The target was the universal stress protein UspA from Oleiagrimonas.

Target sequence: MIEQMNDLPAGAVGFTAHGEVTADDYENIIVPDLEAMFALRDKVRLLYHFADDFSGFETRAMWDDAKLGLRHFSGFERVAIVGDVGWIKATVPAISALLPGEFRSFDGSELAAARAWLLDGLGSD

Starting nanobody, numbered sequentially along the chain: QLQLVESGGGLVQAGGSMRLSCAASRNGIFDAMGWHRQAPGKQRELVAKIYDDRTNYADSVKGRFTISRDNTKNTVYLQMNSLKVEDTAVYYCAALRIPGIEVYWGQGTQVTVSS

Predicted complex (target, then binder):
Amino acid sequence: MIEQMNDLPAGAVGFTAHGEVTADDYENIIVPDLEAMFALRDKVRLLYHFADDFSGFETRAMWDDAKLGLRHFSGFERVAIVGDVGWIKATVPAISALLPGEFRSFDGSELAAARAWLLDGLGSD
Amino acid sequence: QLQLVESGGGLVQAGGSMRLSCAASRNGIFDAMGWHRQAPGKQRELVAKIYDDRTNYADSVKGRFTISRDNTKNTVYLQMNSLKVEDTAVYYCAALRIPGIEVYWGQGTQVTVSS
């Protein structure tokens, strides 16, 4: 399940993952919100928070069949990945190696620090 | 499970060319793919990556190496021209599928450039 954060300034979007994240969550919540942001901006900052009750992603067979149309991966200028999920934190270096932008992982207790880092300089010229 | 399989490595003389291939064991669409290398006694380094139909290269290979991928976005290639002895390394394929934050690495293929 994906919950959208409603307290971020323009130029930033955030999601909190609870329980199992499904392909439907991605197609119906994450992708539409991000595409709406990229319709208005070339660069977006993303906060992806994995809550304590996060249990994983839906089985890979469901993801293989899903129509996943997110584009503009070059448009993520900063991404904060927040949570205590070890395998997700271990993938951040590889994501950083394959995509542009700044990717950082934060412990679940560091949500405030992650938000501060993510928003630093946003809207300031 | 989905695995990346590299091919095309081996021995080549300096100034020569070589083409590496990396394919997923199952059909899939990857959001980003790339090549890294690790020479003996050195850290693994980016060589080239492709995402959003854009490419990026390490400075040491610009103008000599070309990354591309097929229309299915399931196979990535590295064309290596004007090879130098310092290009000798194990070359690793990597792929990313973002919906599940899925990162895949190949087991690597040795490229040896002799003078």
């Amino acid at each position: 399940m994906i919950e959208q954060m409603n307290d971020l300034p323009a130029g930033a979007v955030g999601f909190t993952a609870h329980g199992e994240v499904t392909a439907d969550d991605y197609e119906n919540i994450i992708v539409p919100d991000l595409e709406a942001m990229f319709a208005l901006r070339d660069k977006v900052r993303l906060l992806y928070h994995f809550a304590d009750d996060f249990s994983g992603f839906e089985t890979r067979a469901m993801w293989d069949d899903a129509k996943l149309g997110l584009r503009h991966f070059s448009g993520f200028e900063r991404v904060a990945i927040v949570g205590d999920v070890g395998w997700i934190k271990a993938t951040v270096p590889a994501i950083s190696a394959l995509l542009p932008g700044e990717f950082r992982s934060f412990d679940g207790s560091e949500l405030a620090a992650a938000r501060a880092w993510l928003l630093d300089g946003l809207g300031s010229d | 499970q989905l695995q990346l399989v590299e091919s095309g490595g081996g021995l080549v003389q300096a100034g020569g060319s070589m083409r590496l291939s990396c394919a997923a064991s199952r059909n899939g669409i990857f959001d980003a793919m790339g090549w890294h290398r690790q020479a003996p006694g050195k850290q693994r380094e980016l060589v080239a990556k492709i995402y959003d139909d854009r490419t990026n290269y390490a400075d040491s290979v610009k103008g000599r190496f070309t990354i591309s991928r097929d229309n299915t976005k399931n196979t990535v290639y590295l064309q290596m021209n004007s090879l130098k002895v310092e290009d000798t390394a194990v070359y690793y394929c990597a792929a990313l599928r973002i919906p599940g934050i899925e990162v895949y690495w190949g087991q690597g293929t040795q490229v040896t450039v002799s003078s």

All structures and binding outcomes described here were computed, and none was measured experimentally.

## Variant 1: Tyr51Arg

Relative to the starting design, the first incumbent, Tyr51Arg in CDR2 was predicted to disfavor complex formation. It exchanged an aromatic ring for a flexible, positively charged side chain. Neither design could be placed reliably on the target, so no contact explained the decline, and Tyr51 was kept.

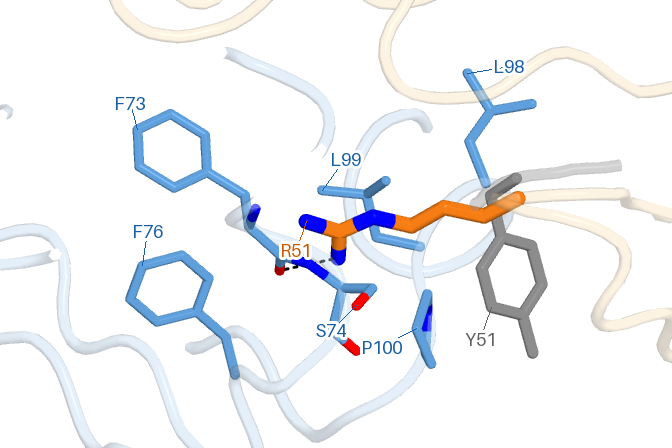
Tyr51Arg near target Phe73, Ser74 and Pro100, with the old side chain gray, the new one orange and target residues blue. Dashes in these pictures mark polar contacts in a single prediction; some don't hold up in repeat predictions, and the text doesn't count them.

## Variant 2: Lys49Val

As for Lys49Val in CDR2, the nanobody was expected to bind worse. A short, branched hydrocarbon replaced a long chain ending in an amine, but the binding geometry was uncertain before and after. The substitution was dropped.

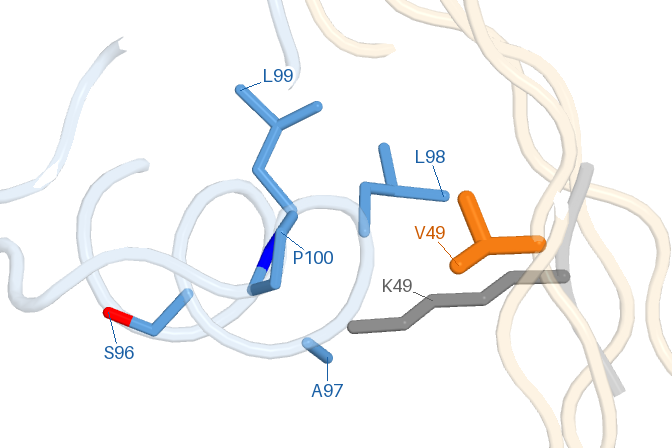
Lys49Val beside target Ala97, Leu98 and Leu99.

## Variant 3: Arg54Lys

Arg54Lys, also in CDR2, left predicted affinity about the same. This conservative exchange preserved the positive charge and still yielded no well-defined complex. The incumbent stood.

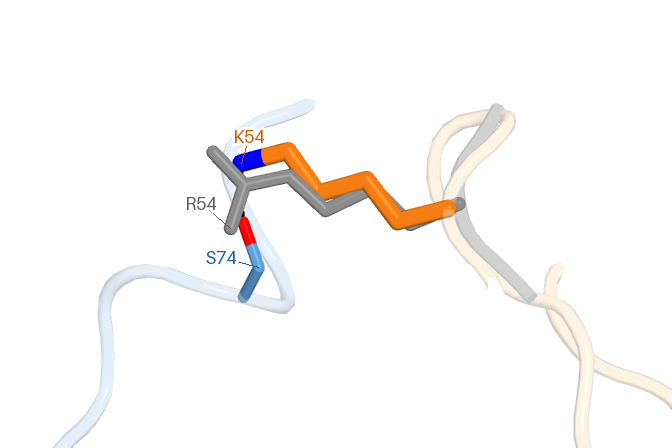
Arg54Lys beside target Ser74.

## Variant 4: Glu102Ile

With Glu102Ile in CDR3, modelled binding was weaker than for the incumbent. A carboxylate was removed, although without a dependable structure its partner, if any, could not be identified. Glu102 stayed.

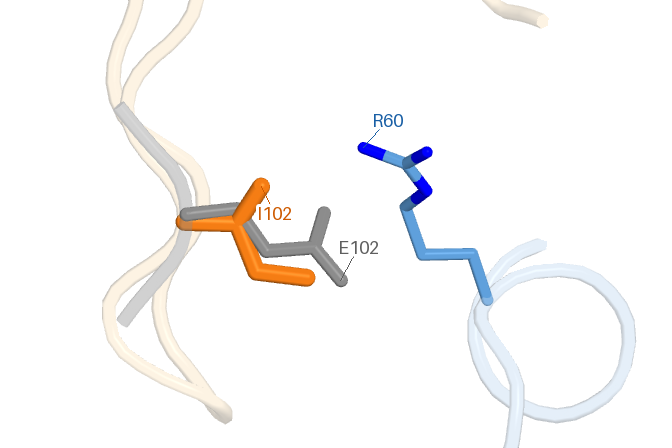
Glu102Ile beside target Arg60.

## Variant 5: Ile101Glu

Compared with the incumbent, Ile101Glu in CDR3 was predicted to disfavor association, and it was discarded. Trading a hydrophobic side chain for a charge is costly if the position becomes buried, but neither complex was defined well enough to establish that cause.

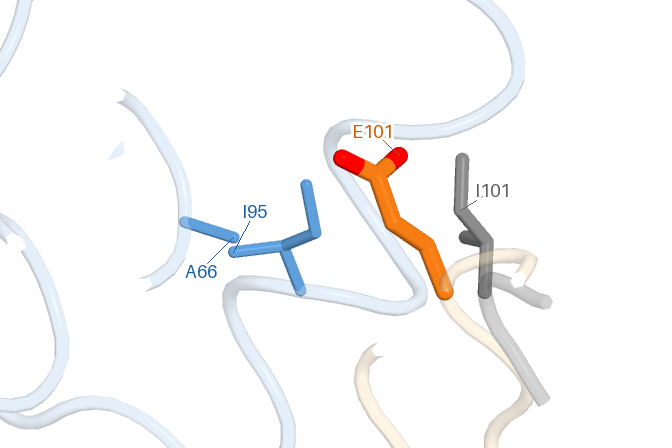
Ile101Glu with target Ala66 and Ile95, the old binder superimposed on the new pose.

## Variant 6: Gly100Arg

With Gly100Arg in CDR3, the nanobody was predicted to bind far better, and this variant became the incumbent. A credible complex emerged where there had been none. The new arginine lay against target Phe57, Arg60 and Trp63 and formed a hydrogen bond to the backbone of target Glu58.

Glycine has no side chain, whereas arginine can both rest on aromatic rings and donate hydrogen bonds. These interactions probably anchored the loop, outweighing repulsion from the nearby positive charge of target Arg60.

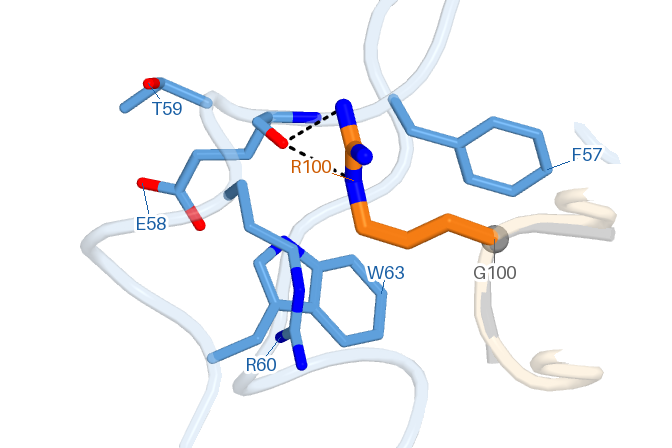
Gly100Arg among target Phe57, Glu58, Arg60 and Trp63.

## Variant 7: Leu96Gln/Arg100Asp

The CDR3 pair Leu96Gln/Arg100Asp sharply worsened predicted affinity and was rejected. Binder Leu96 had contacted target Ile95 and Leu99, and binder Arg100 the rings of target Phe57 and Trp63; the variant had no reliable placement at all. Aspartate might have seemed a natural partner for target Arg60, but any attraction evidently failed to compensate for disturbing both patches. The loss could not be apportioned between the substitutions.

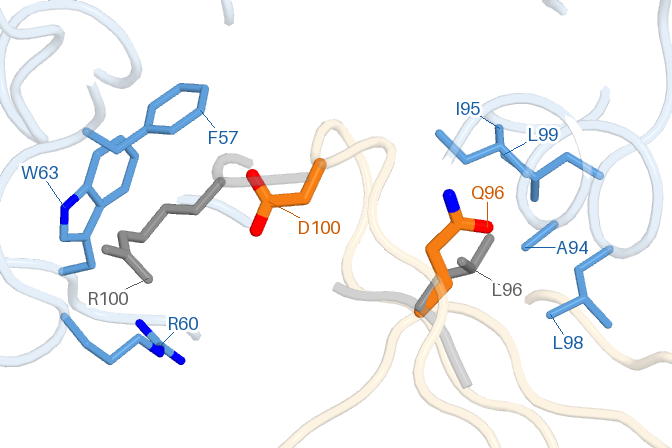
Leu96Gln/Arg100Asp superimposed on the earlier design's pose, with target Phe57, Arg60, Trp63, Ile95 and Leu99.

## Variant 8: Asp31Met

With Asp31Met in CDR1, computed binding was far weaker than for the incumbent, which was retained. The aspartate had rested against target Phe73, and with methionine the complex became ill-defined. Methionine ordinarily suits an aromatic neighbor, so this contact did not explain the result.

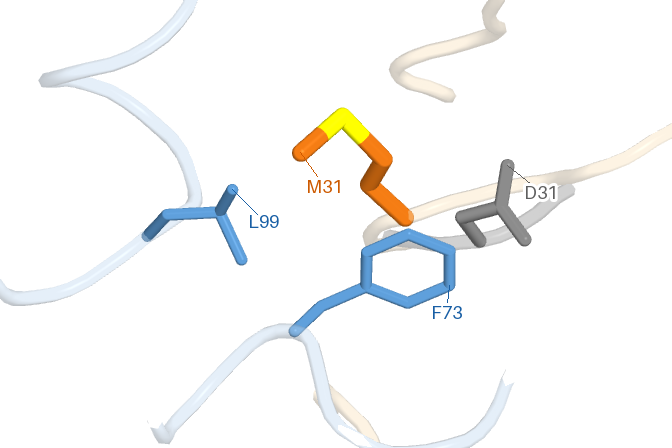
Asp31Met near target Phe73 and Leu99.

## Variant 9: Ile29Pro/Tyr51Arg

Relative to the incumbent, Ile29Pro/Tyr51Arg was predicted to disfavor complex formation strongly and was set aside. Binder Ile29, in CDR1, had touched target Asp65, while binder Tyr51 had lain against target Ser74, Leu99 and Pro100. No trustworthy arrangement remained. Proline may have distorted CDR1, and Tyr51Arg had already been unfavorable alone in the starting design, so either could have contributed.

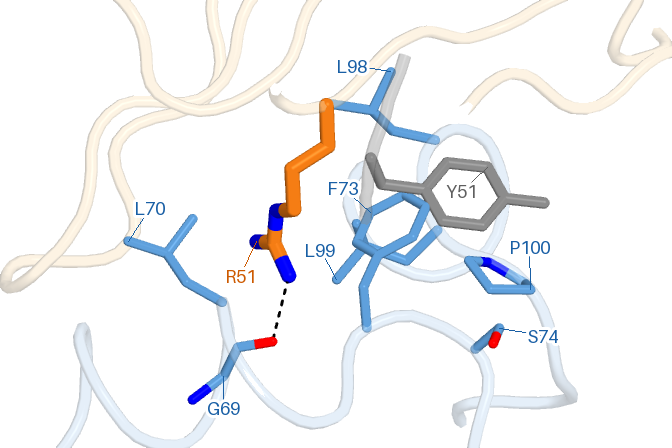
Tyr51Arg with target Phe73, Ser74, Leu99 and Pro100.

## Variant 10: Arg54Asn/Ile101Leu

As for Arg54Asn/Ile101Leu, the nanobody was expected to bind better, and both substitutions were carried forward. Arginine at binder position 54 had packed against target Ser74, which asparagine only grazed. Leucine at position 101 kept isoleucine's contacts with target Phe50, Phe57 and Ile88 but lost that with target Thr91.

The contacts thus offered no obvious gain. Leucine's branching may have fitted the hydrophobic patch better, or removing the arginine may have helped; neither substitution was tested alone.

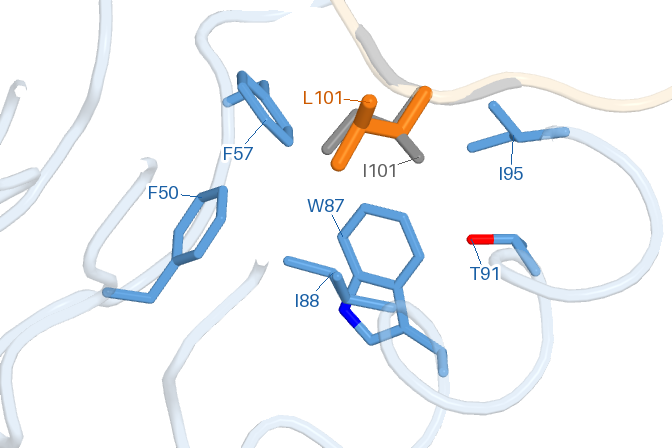
Ile101Leu among target Phe50, Phe57, Ile88 and Thr91.

## Variant 11: Asp52Phe/Val103Phe

Asp52Phe/Val103Phe lowered predicted affinity and was not kept. In CDR2, Asp52 had contacted target Arg71, His72 and Phe73 and hydrogen-bonded to the backbone of target Phe73 and Ser74. Phenylalanine touched target Leu70 and Phe73 but made no such bonds. In CDR3, enlarging Val103 shifted its contacts from target Thr91 and Ala94 to target Ala94 and Leu98.

Elsewhere, binder Leu101 reached target Ile95, and binder Asp31 left target Phe73. The lost hydrogen bonds were a plausible cost, although the added bulk at position 103 could also have mattered.

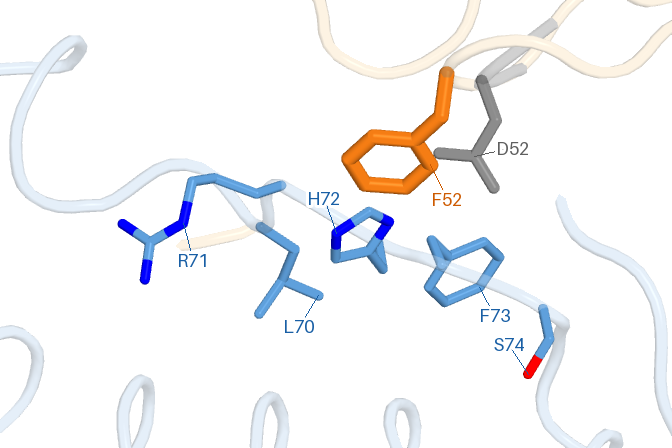
Asp52Phe beside the target segment from Leu70 to Ser74.

## Variant 12: Tyr51Ile

With Tyr51Ile in place, modelled binding was far weaker, and the incumbent remained. Isoleucine preserved contact with target Leu99 and Pro100 but exchanged target Ser74 for Phe73. Binder Asn54 gained a hydrogen bond to target Ser74 and binder Leu101 reached target Ile95, while binder Asp52 lost its packing against target Phe73.

These modest shifts did not readily account for so large a decline. Since arginine had also fared poorly here, the site probably favored the broad, flat ring of tyrosine.

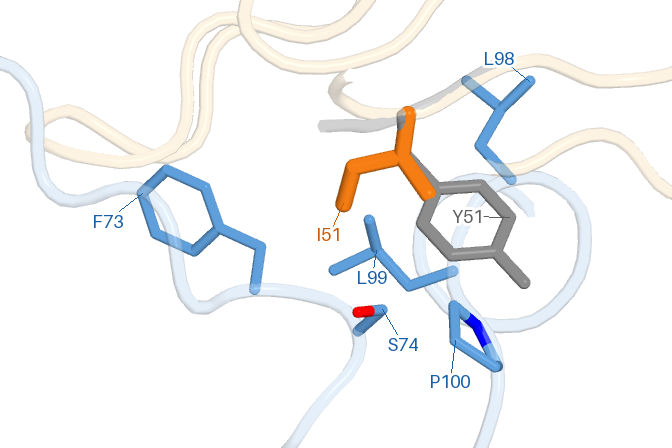
Tyr51Ile with target Phe73, Ser74, Leu99 and Pro100.

## Variant 13: Ile98Phe

Against the incumbent, Ile98Phe in CDR3 was predicted to favor complex formation, and it was adopted. Phenylalanine retained isoleucine's contacts with target Phe73 and Leu99 and extended to target Phe76, suggesting that the larger ring filled this aromatic, nonpolar site more completely.

The rest of the loop also adjusted. Binder Leu101 traded target Phe57 for Ile95, and binder Tyr104 gained a hydrogen bond to target Arg60.

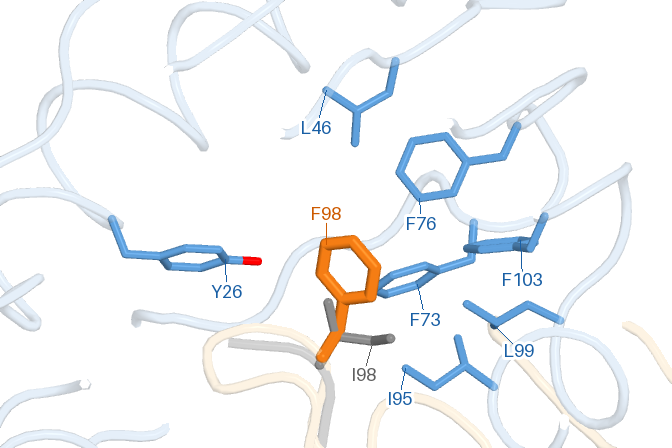
Ile98Phe among target Leu46, Phe73, Phe76 and Leu99.

## Variant 14: Glu102Asp

After Glu102Asp, the nanobody was computed to bind worse, so glutamate was retained. Both acids formed a salt bridge with target Arg60. The variant even added a hydrogen bond from binder Asp31 to the backbone of target Leu70, and contacts from binder Phe98 to target Leu46 and Ile95. The contacts therefore left the decline unexplained, though the shorter side chain may have held the bridge in a less favorable geometry.

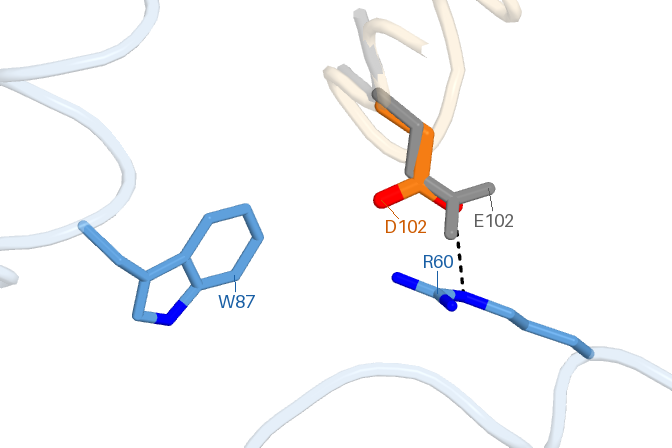
Glu102Asp near target Arg60 and Trp87.

## Variant 15: Pro99Arg

Pro99Arg in CDR3 improved predicted affinity and gave a new incumbent. Arginine lay against target Tyr26 and Trp63, just as proline had. Meanwhile, binder Phe98 reached target Leu46, and binder Leu101 recovered target Phe57. Cation–π attraction to the aromatic rings may have helped, as may releasing proline's backbone constraint so that neighboring residues could settle.

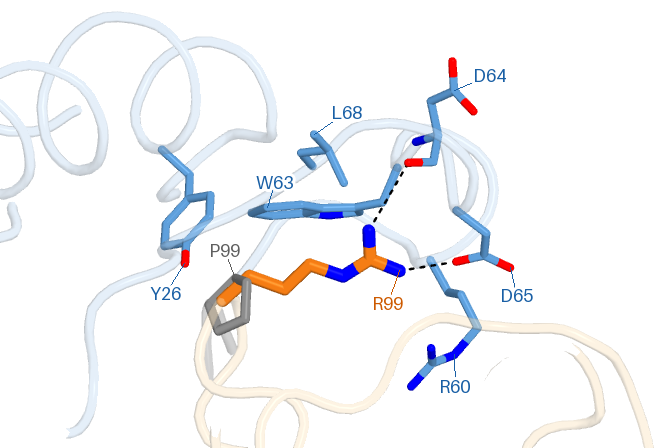
Pro99Arg near target Tyr26, Trp63, Asp64 and Asp65.

## Variant 16: Ile29Ser/Tyr51Ile

With Ile29Ser/Tyr51Ile in place, predicted binding was far weaker than for the incumbent, and the pair was rejected. Binder Ile29 had only brushed target Ala66, whereas binder Tyr51 had packed against target Phe73, Ser74 and Pro100. The variant could no longer be positioned with confidence. Tyr51Ile was the likelier cause, given its earlier effect alone, but a contribution from serine could not be excluded.

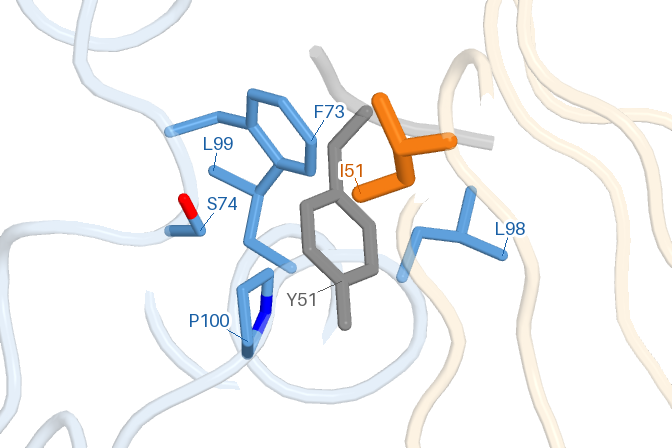
Tyr51Ile beside target Phe73, Ser74, Leu98, Leu99 and Pro100.

## The resulting design

The best design carried Arg54Asn/Ile98Phe/Pro99Arg/Gly100Arg/Ile101Leu. It had a confidently modelled interface and was predicted to bind far better than the starting nanobody.

Final sequence: QLQLVESGGGLVQAGGSMRLSCAASRNGIFDAMGWHRQAPGKQRELVAKIYDDNTNYADSVKGRFTISRDNTKNTVYLQMNSLKVEDTAVYYCAALRFRRLEVYWGQGTQVTVSS

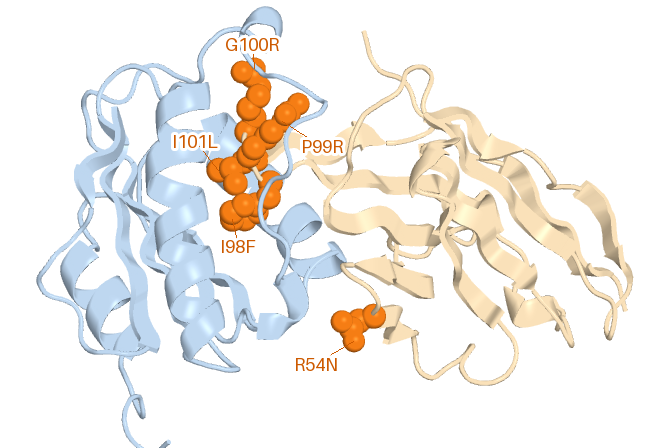
The final complex, with the target pale blue, the binder pale orange and side chains that differ from the start as orange spheres.

The predictions favored a CDR3 matched to the target's aromatic and aliphatic surface. Arginine at binder position 100 gave the largest gain, lying against target Phe57 and Trp63 while bonding to the target backbone, and arginine at 99 suited target Tyr26 and Trp63. Position 98 favored an aromatic ring that reached target Phe73 and Phe76. Binder Leu96, Leu101 and Val103 supplied nonpolar packing around target Ile95, while binder Glu102 and Tyr104 engaged target Arg60.

Outside CDR3, the predictions favored keeping binder Asp31 and Tyr51 against target Phe73, along with binder Lys49 and Asp52 as hydrogen-bonding partners for the target backbone. They argued against replacing Tyr51 with isoleucine or arginine, placing an acid at 101, shortening Glu102, or exchanging the charged residues at 31, 49 and 102 for hydrophobic ones. Glutamine at 96, aspartate at 100, phenylalanine at 52 or 103, and proline or serine at 29 were also suspect, although only on the evidence of paired substitutions.